Mutating a nanobody against a fungal ribosomal protein

The starting design is a nanobody of 122 residues, modelled against a ribosomal protein L23/L25 N-terminal domain-containing protein from Dikarya, possibly just one domain of it.

Target: MKKIEENNTLVFIVDIKANKRQIKDAVKKLYDVDAVKVNTLIRPDGRKKAFVRLTPDVDALDIAATKLNIV

Starting nanobody: QVQLVETGGGLVQAGGSLRLSCAASGNTSSITQMGWYRQAPGKQRELVAAISSDGEIYYADSVQGRFTISRDNAKNAVYLQMNSLTPEDTAVYFCNALARVPGIRFMEAEYWGQGTQVTVSS

Folding the sequences together gives this model.
């Protein structure tokens, strides 16, 4: 995904009721990484998409490849 | 992790039909939704159809009534039957899957296939 490479950002689909704090906490708990910013949008099918920008000391591409197995 | 493989693309005359297939492998028990996106040259990728693991179905307005999504749970596969095709349906079609992230019930990861070309001649 272009955002991973350009903006150090992981992309998730989240429950419509999930807030940005819950998303930040989940990413920290599961992958031991800190989020600088979380942006969300609602897709046409009604699902919520979250863009989780990581701190510069962590490489989102490495997390995607090693923890999520997204190439 | 989930791997997706699309088949069934090709060249078809306007008014014709084509059936796309997408097979999932890997951690398929975690999949909660599968679907199809398409991207025409110079356009943004758009959601065409999706089917959730509980059978809920979505269609984009542009394909409603012409395309049918279906699922074979035993094979972990989804199909897109495309009828009454027009040149405007020409695009690369991508299989898409959502899968649960272990340990978090409210988050899913998104997986993509490599895409299959559909070309509709006038």
């Amino acid at each position: 995904m272009k955002k991973i490479e350009e903006n150090n950002t992981l992309v998730f689909i989240v429950d419509i009721k999930a807030n940005k704090r819950q998303i930040k906490d989940a990413v920290k708990k599961l992958y031991d990484v800190d989020a600088v910013k979380v942006n969300t949008l609602i897709r046409p099918d009604g699902r919520k998409k979250a863009f989780v920008r990581l701190t510069p000391d962590v490489d989102a591409l490495d997390i995607a490849a090693t923890k999520l197995n997204i190439v | 992790q989930v791997q997706l493989v699309e088949t069934g693309g090709g060249l078809v005359q306007a008014g014709g039909s084509l059936r796309l297939s997408c097979a999932a492998s890997g951690n398929t028990s975690s999949i909660t939704q599968m679907g199809w996106y398409r991207q025409a040259p110079g356009k943004q990728r758009e959601l065409v159809a999706a089917i959730s693991s509980d059978g809920e179905i979505y269609y984009a307005d542009s394909v409603q009534g012409r395309f049918t999504i279906s699922r074979d749970n035993a094979k972990n596969a989804v199909y897109l039957q495309m009828n009454s095709l027009t040149p405007e349906d020409t695009a690369v079609y991508f299989c898409n899957a959502l899968a649960r992230v272990p340990g978090i019930r409210f988050m899913e990861a998104e997986y993509w296939g490599q895409g299959t070309q559909v070309t509709v001649s006038s």

Numbering runs sequentially along each chain, with no antibody scheme. All structures and binding changes here are computed, not measured.

The nanobody's CDR3 loop makes most of the contact. It forms backbone hydrogen bonds with target I13 and D15, rests against the helix carrying A26 and L30, and offers glutamates to R43, R47 and K49. Framework and CDR2 residues touch the target around R43, D45 and N69. Below, mutated positions always belong to the binder, and the residues they touch belong to the target. Each mutant is built on, and compared with, the best design so far.

Mutant 1. Y to Q at position 58, in CDR2, replaces a ring resting on target D45. Is the predicted effect on affinity positive, negative or null? Result: About null, and the starting design stays. Q58 only grazes D45, and binder E110 loses its salt bridge to K49, suggesting that neither contact is decisive.

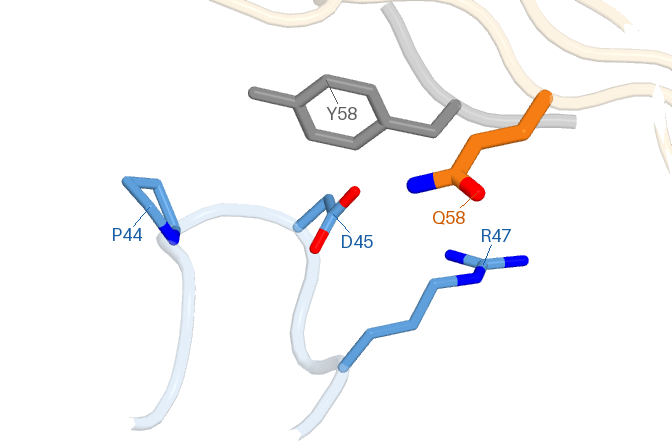
Y to Q at 58 near target P44, D45 and R47, with the old side chain gray, the new one orange and target residues blue. The close-ups each come from a single predicted structure, whose polar contacts are dashed; the description keeps to bonds found in a majority of the models.

Mutant 2. This combines V to Y at position 101, E to W at 108 and E to F at 110. V101 touches target F12, E108 pairs with I13's backbone and R47's charge, and E110 bridges to R43 and K49. Does predicted binding go down? Result: Yes, and the mutant is dropped. No reliable bound arrangement emerges. Aromatic rings cannot replace the salt bridges, which is one plausible cause.

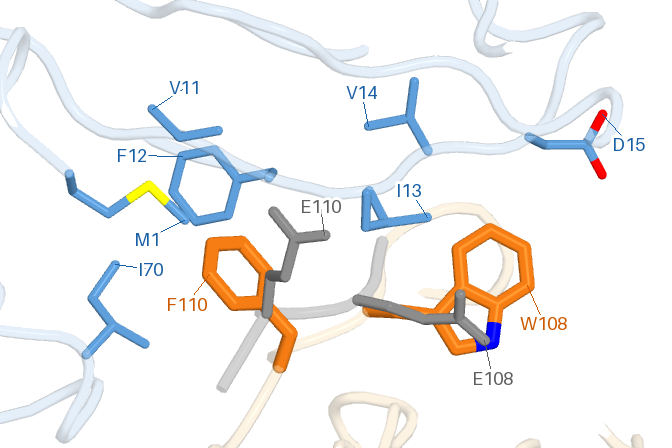
E to F at 110 and E to W at 108, with target F12, I13, V14 and I70.

Mutant 3. I to S at position 104 shrinks a side chain lying against target A26 and L30. Does it do anything to predicted binding? Result: Yes, it strengthens it greatly, and this becomes the best design so far. S104 hardly reaches L30, but binder M107 now meets A26. Perhaps the smaller residue lets the loop settle better against the helix.

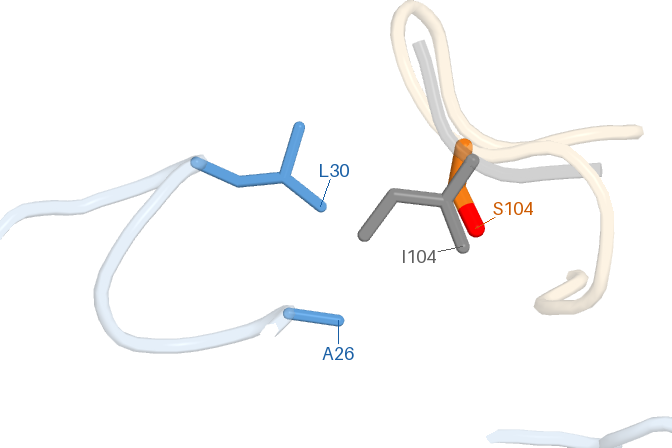
I to S at 104 beside target A26 and L30.

Mutant 4. Next come L to I at position 98 and M to L at 107. L98 touches target I13 and R47, while M107 touches F12, V14 and A26. Does the pair reduce predicted affinity? Result: No, it raises it, and both mutations are kept. I98 holds the same partners, and L107 retains F12 and A26. Binder Q33 gains a hydrogen bond to R47, while binder F106 gains V14 but loses its backbone bond to D15. Leucine, less flexible than methionine, may suit this hydrophobic patch, though either mutation could be responsible.

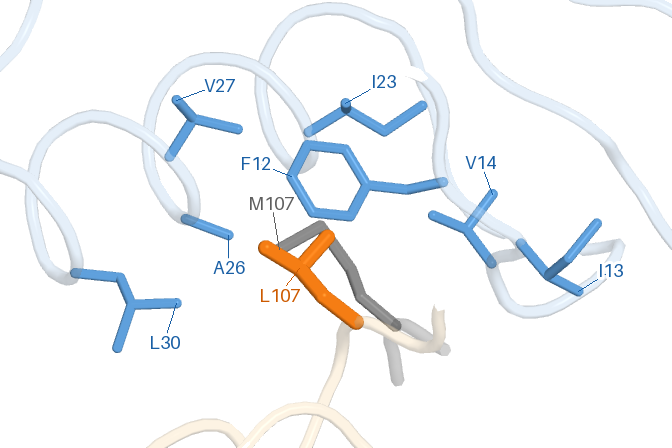
M to L at 107 among target F12, V14, A26 and V27.

Mutant 5. This has S to Y at position 104, E to M at 108 and E to N at 110. S104 sits against target L30, and the glutamates touch I13 and between them pair with R43, R47 and K49. Which way does predicted affinity move, if at all? Result: Sharply down, so the mutant is discarded. The model cannot place the binder with confidence. Lost charge pairing and added bulk at 104 are both suspects.

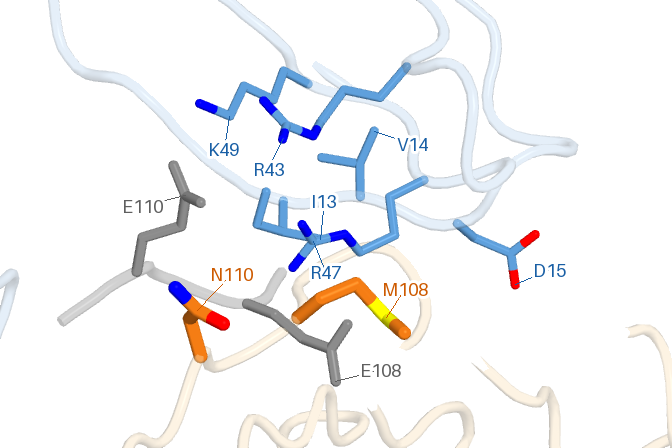
E to M at 108 and E to N at 110, with target I13, R43, R47 and K49.

Mutant 6. F to I at position 106 replaces a ring nestled among target V14, A18, Q22, I23 and A26. Is binding expected to fall? Result: Yes, it falls, and F106 stays. I106 gives up V14 but keeps the other partners, touches D15 and restores the backbone bond to it. These contacts do not clearly explain the decline.

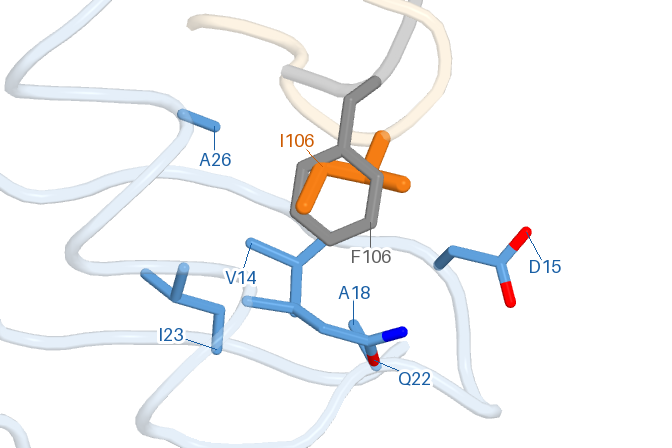
F to I at 106 among target V14, D15, A18, Q22, I23 and A26.

Mutant 7. Q to L at position 33, in CDR1, comes with L to I at 107. Q33 hydrogen-bonds to target D45 and R47, and L107 rests on F12 and A26. Does computed binding change at all? Result: Yes, it weakens greatly, and neither mutation is kept. The binder finds no dependable position. Leucine cannot make glutamine's side-chain hydrogen bonds, and isoleucine's branch near the backbone may fit poorly at 107.

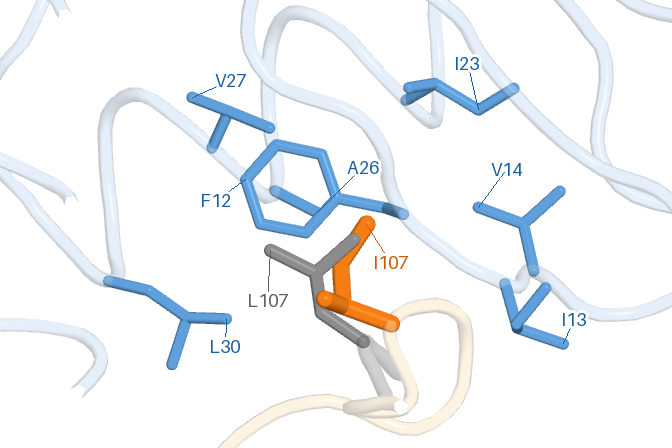
L to I at 107 near target F12, A26 and V27.

Mutant 8. This combines E to R at position 56, F to I at 106 and A to V at 109. E56, in CDR2, has no lasting target contact, F106 lies between V14 and the helix, and A109 brushes I70. Is predicted affinity reduced? Result: No, it rises, and all three mutations carry forward. V109 reaches F12, L68 and I70, while binder V101 lets go of F12 and L68, and binder E110 of K49. I106 sits as in mutant 6. Since it did worse alone, the gain seems to need one or both companions. Better hydrophobic filling by V109 is the likelier cause, because R56 makes no stable contact.

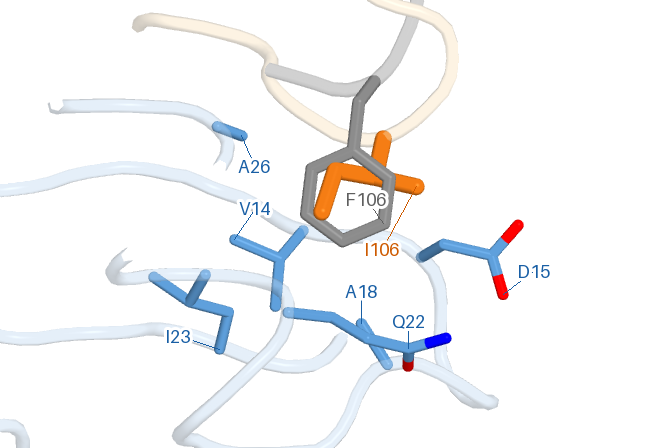
F to I at 106 with target D15, A18, Q22, I23 and A26.

Mutant 9. V to I at position 101 and S to I at 104 enlarge residues that skim target L30, and in V101's case also Y31. Is the predicted effect positive, negative or null? Result: Negative, so both are dropped. Both isoleucines meet L30, and I101 also reaches F12, but binder I106 loses I23. Extra bulk may shift the loop out of its preferred seat.

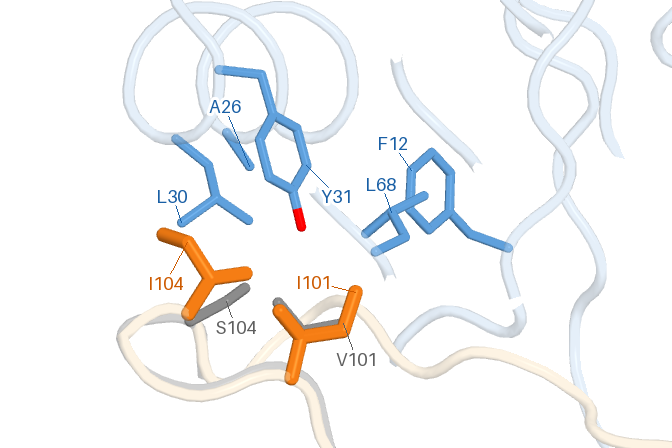
V to I at 101 and S to I at 104, near target F12, L30 and Y31.

Mutant 10. Here we have A to V at position 99, S to V at 104 and L to M at 107. A99 has no regular target partner, S104 grazes L30, and L107 covers F12, A26 and V27. Does predicted binding go down? Result: Yes, steeply, and the mutant is set aside. V99 gains no steady contact, V104 leans on L30, and M107 keeps leucine's partners. Binder I106 again loses I23, consistent with crowding at 104, though no mutation is isolated.

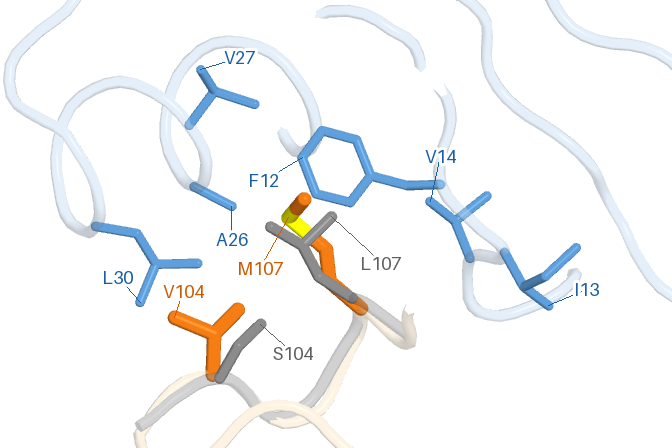
L to M at 107 and S to V at 104, with target F12, A26, V27 and L30.

Mutant 11. This makes I to R at position 98, I to D at 106 and E to M at 108. I98 and E108 both engage target I13 and R47, while I106 sits between D15 and the helix. Do they alter predicted binding? Result: Yes, they weaken it severely and are dropped. No convincing complex forms in the model. Repulsion is plausible, since R98 would be near R47 and D106 near D15, and M108 cannot form a salt bridge.

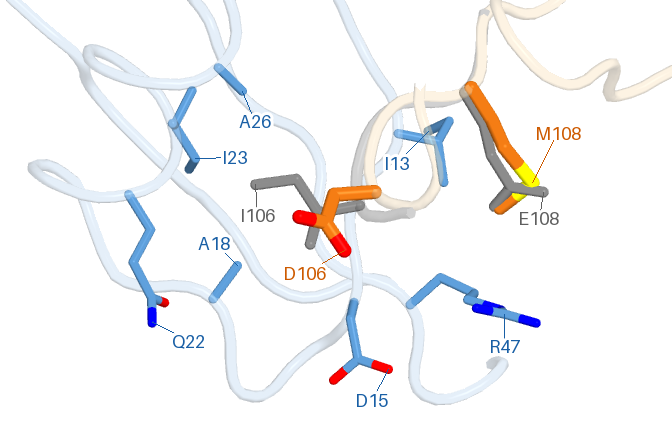
I to D at 106 and E to M at 108, with target I13, D15, I23 and R47.

Mutant 12. The mutations are G to Q at position 103, L to R at 107 and E to D at 110. G103 brushes target L30, L107 covers F12, A26 and V27, and E110 touches I13 and pairs with R43. Do they reduce expected affinity? Result: Yes, by a lot, and none is kept. The binder's placement is uncertain. Putting a charge into the hydrophobic patch at 107 is probably costly.

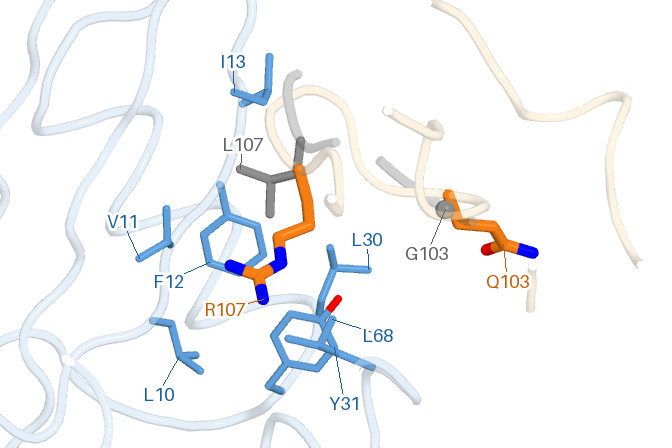
L to R at 107 and G to Q at 103, laid onto the earlier design's pose near target F12, L30 and Y31.

Mutant 13. Q to E at position 33 joins I to F at 106 and L to M at 107. Q33 hydrogen-bonds to target D45 and R47, while I106 and L107 share the helix around A26. What is the predicted effect on affinity? Result: Strongly negative, and the best design so far stands. E33 forms salt bridges with R43 and R47 but sits near the negative D45. F106 lacks the Q22 contact, M107 adds V14, and binder E110 regains K49. Repulsion from D45 or a poorer loop fit may outweigh the new pairings.

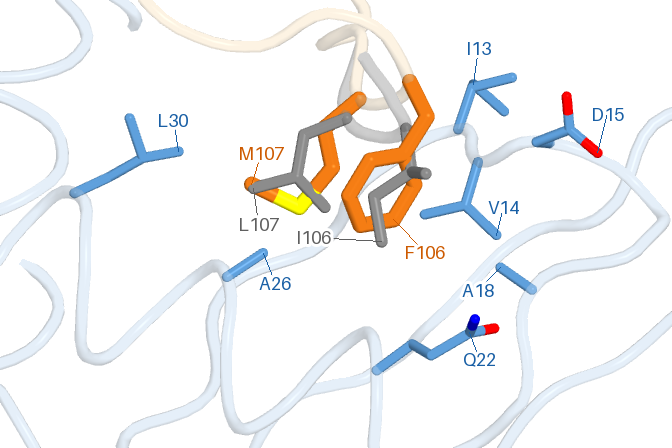
I to F at 106 and L to M at 107, with target V14, D15, Q22 and A26.

Mutant 14. This has Y to W at position 58, L to N at 107 and E to D at 110. Y58 rests on target P44 and D45, L107 on F12, A26 and V27, and E110 pairs with R43. Does modelled binding drop? Result: Yes, heavily, and the mutant is discarded. No trustworthy binding position appears. Asparagine probably suits the hydrophobic patch poorly, and the shorter aspartate may struggle to reach R43.

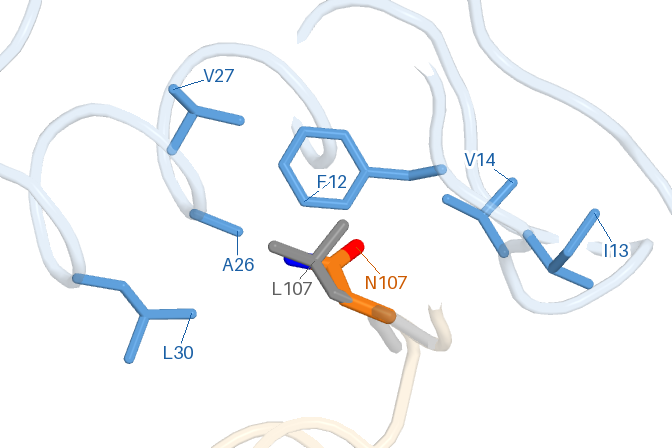
L to N at 107 among target F12, A26 and V27.

Mutant 15. S to L at position 104 comes with I to Q at 106. S104 skims target L30, while I106 bonds to D15's backbone and touches A18, Q22, I23 and A26. Does this do anything to predicted binding? Result: Yes, it weakens it greatly, and both are dropped. L104 meets L30, but Q106 makes only glancing contacts, without the backbone bond, and binder L107 loses A26. The loop appears to loosen from the helix.

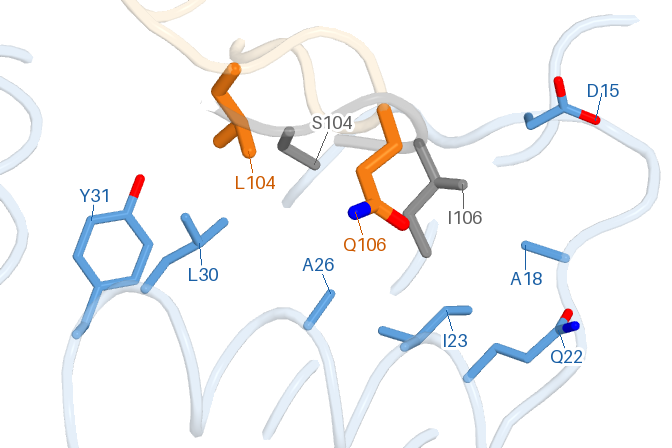
I to Q at 106 and S to L at 104, with target D15, I23, A26 and L30.

Mutant 16. This combines I to F at position 98, I to L at 106 and L to W at 107. I98 touches target I13 and R47, I106 spans D15 and the helix, and L107 covers F12, A26 and V27. Is predicted affinity lowered? Result: Yes, greatly, so none is kept. F98 adds R43, and W107 spreads onto V14 and I23, but L106 is left just brushing I13. The tryptophan may be displacing its neighbour.

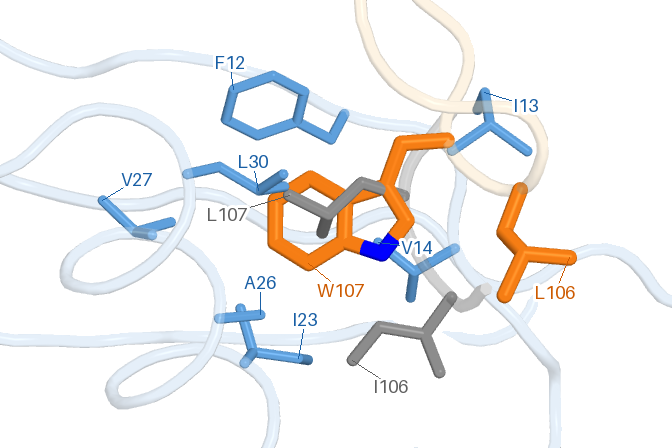
L to W at 107 and I to L at 106, with target F12, V14, I23 and A26.

Mutant 17. S to A at position 104 is paired with L to A at 107. S104 grazes target L30, and L107 lies on F12, A26 and V27. Is the predicted effect positive, negative or null? Result: Strongly negative, and both are dropped. A104 sits much like serine, but A107 keeps only F12, and binder I106 loses I23. An underfilled patch at 107 is the likeliest explanation.

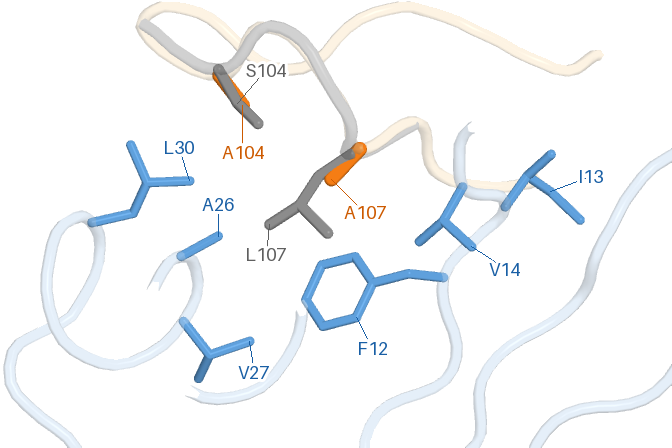
L to A at 107 and S to A at 104, with target F12, A26, V27 and L30.

The best design overall is mutant 8, predicted to bind far better than the start, with a confidently modelled interface. It carries E to R at 56, L to I at 98, I to S at 104, F to I at 106, M to L at 107 and A to V at 109.

Final nanobody: QVQLVETGGGLVQAGGSLRLSCAASGNTSSITQMGWYRQAPGKQRELVAAISSDGRIYYADSVQGRFTISRDNAKNAVYLQMNSLTPEDTAVYFCNAIARVPGSRILEVEYWGQGTQVTVSS

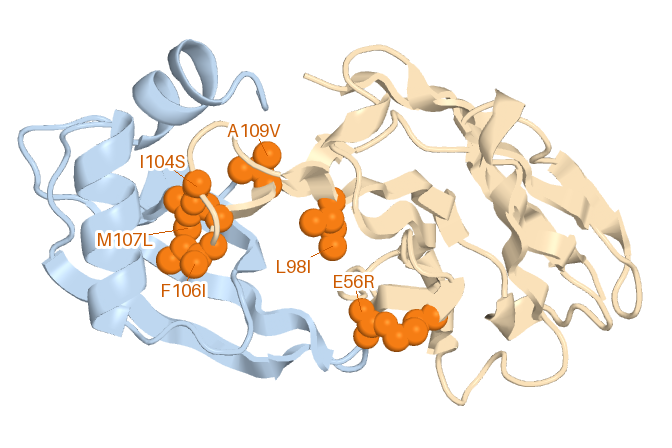
The final complex, with the target pale blue, the binder pale orange and side chains that differ from the start as orange spheres.

So what does this target want? The predictions favor medium-sized hydrophobic side chains along CDR3: L107 on target F12, A26 and V27, V109 on F12, L68 and I70, and I98 on I13 and R47. Binder I106 fits against A18, Q22, I23 and A26, although it beats phenylalanine only alongside other mutations. Backbone bonds from binder 106 and 108 to target D15 and I13 hold the loop in place. Serine at 104 is the clearest single gain.

On the charged side, the predictions favor keeping binder E108 and E110 opposite target R47 and R43, and a neutral Q33 bonding to both D45 and R47. The ring at binder 58 seems dispensable. They disfavor bulk at 104, polar or charged residues at 106 and 107, a very small or very large residue at 107, and removal of the glutamates, though these warnings mostly come from combined mutations.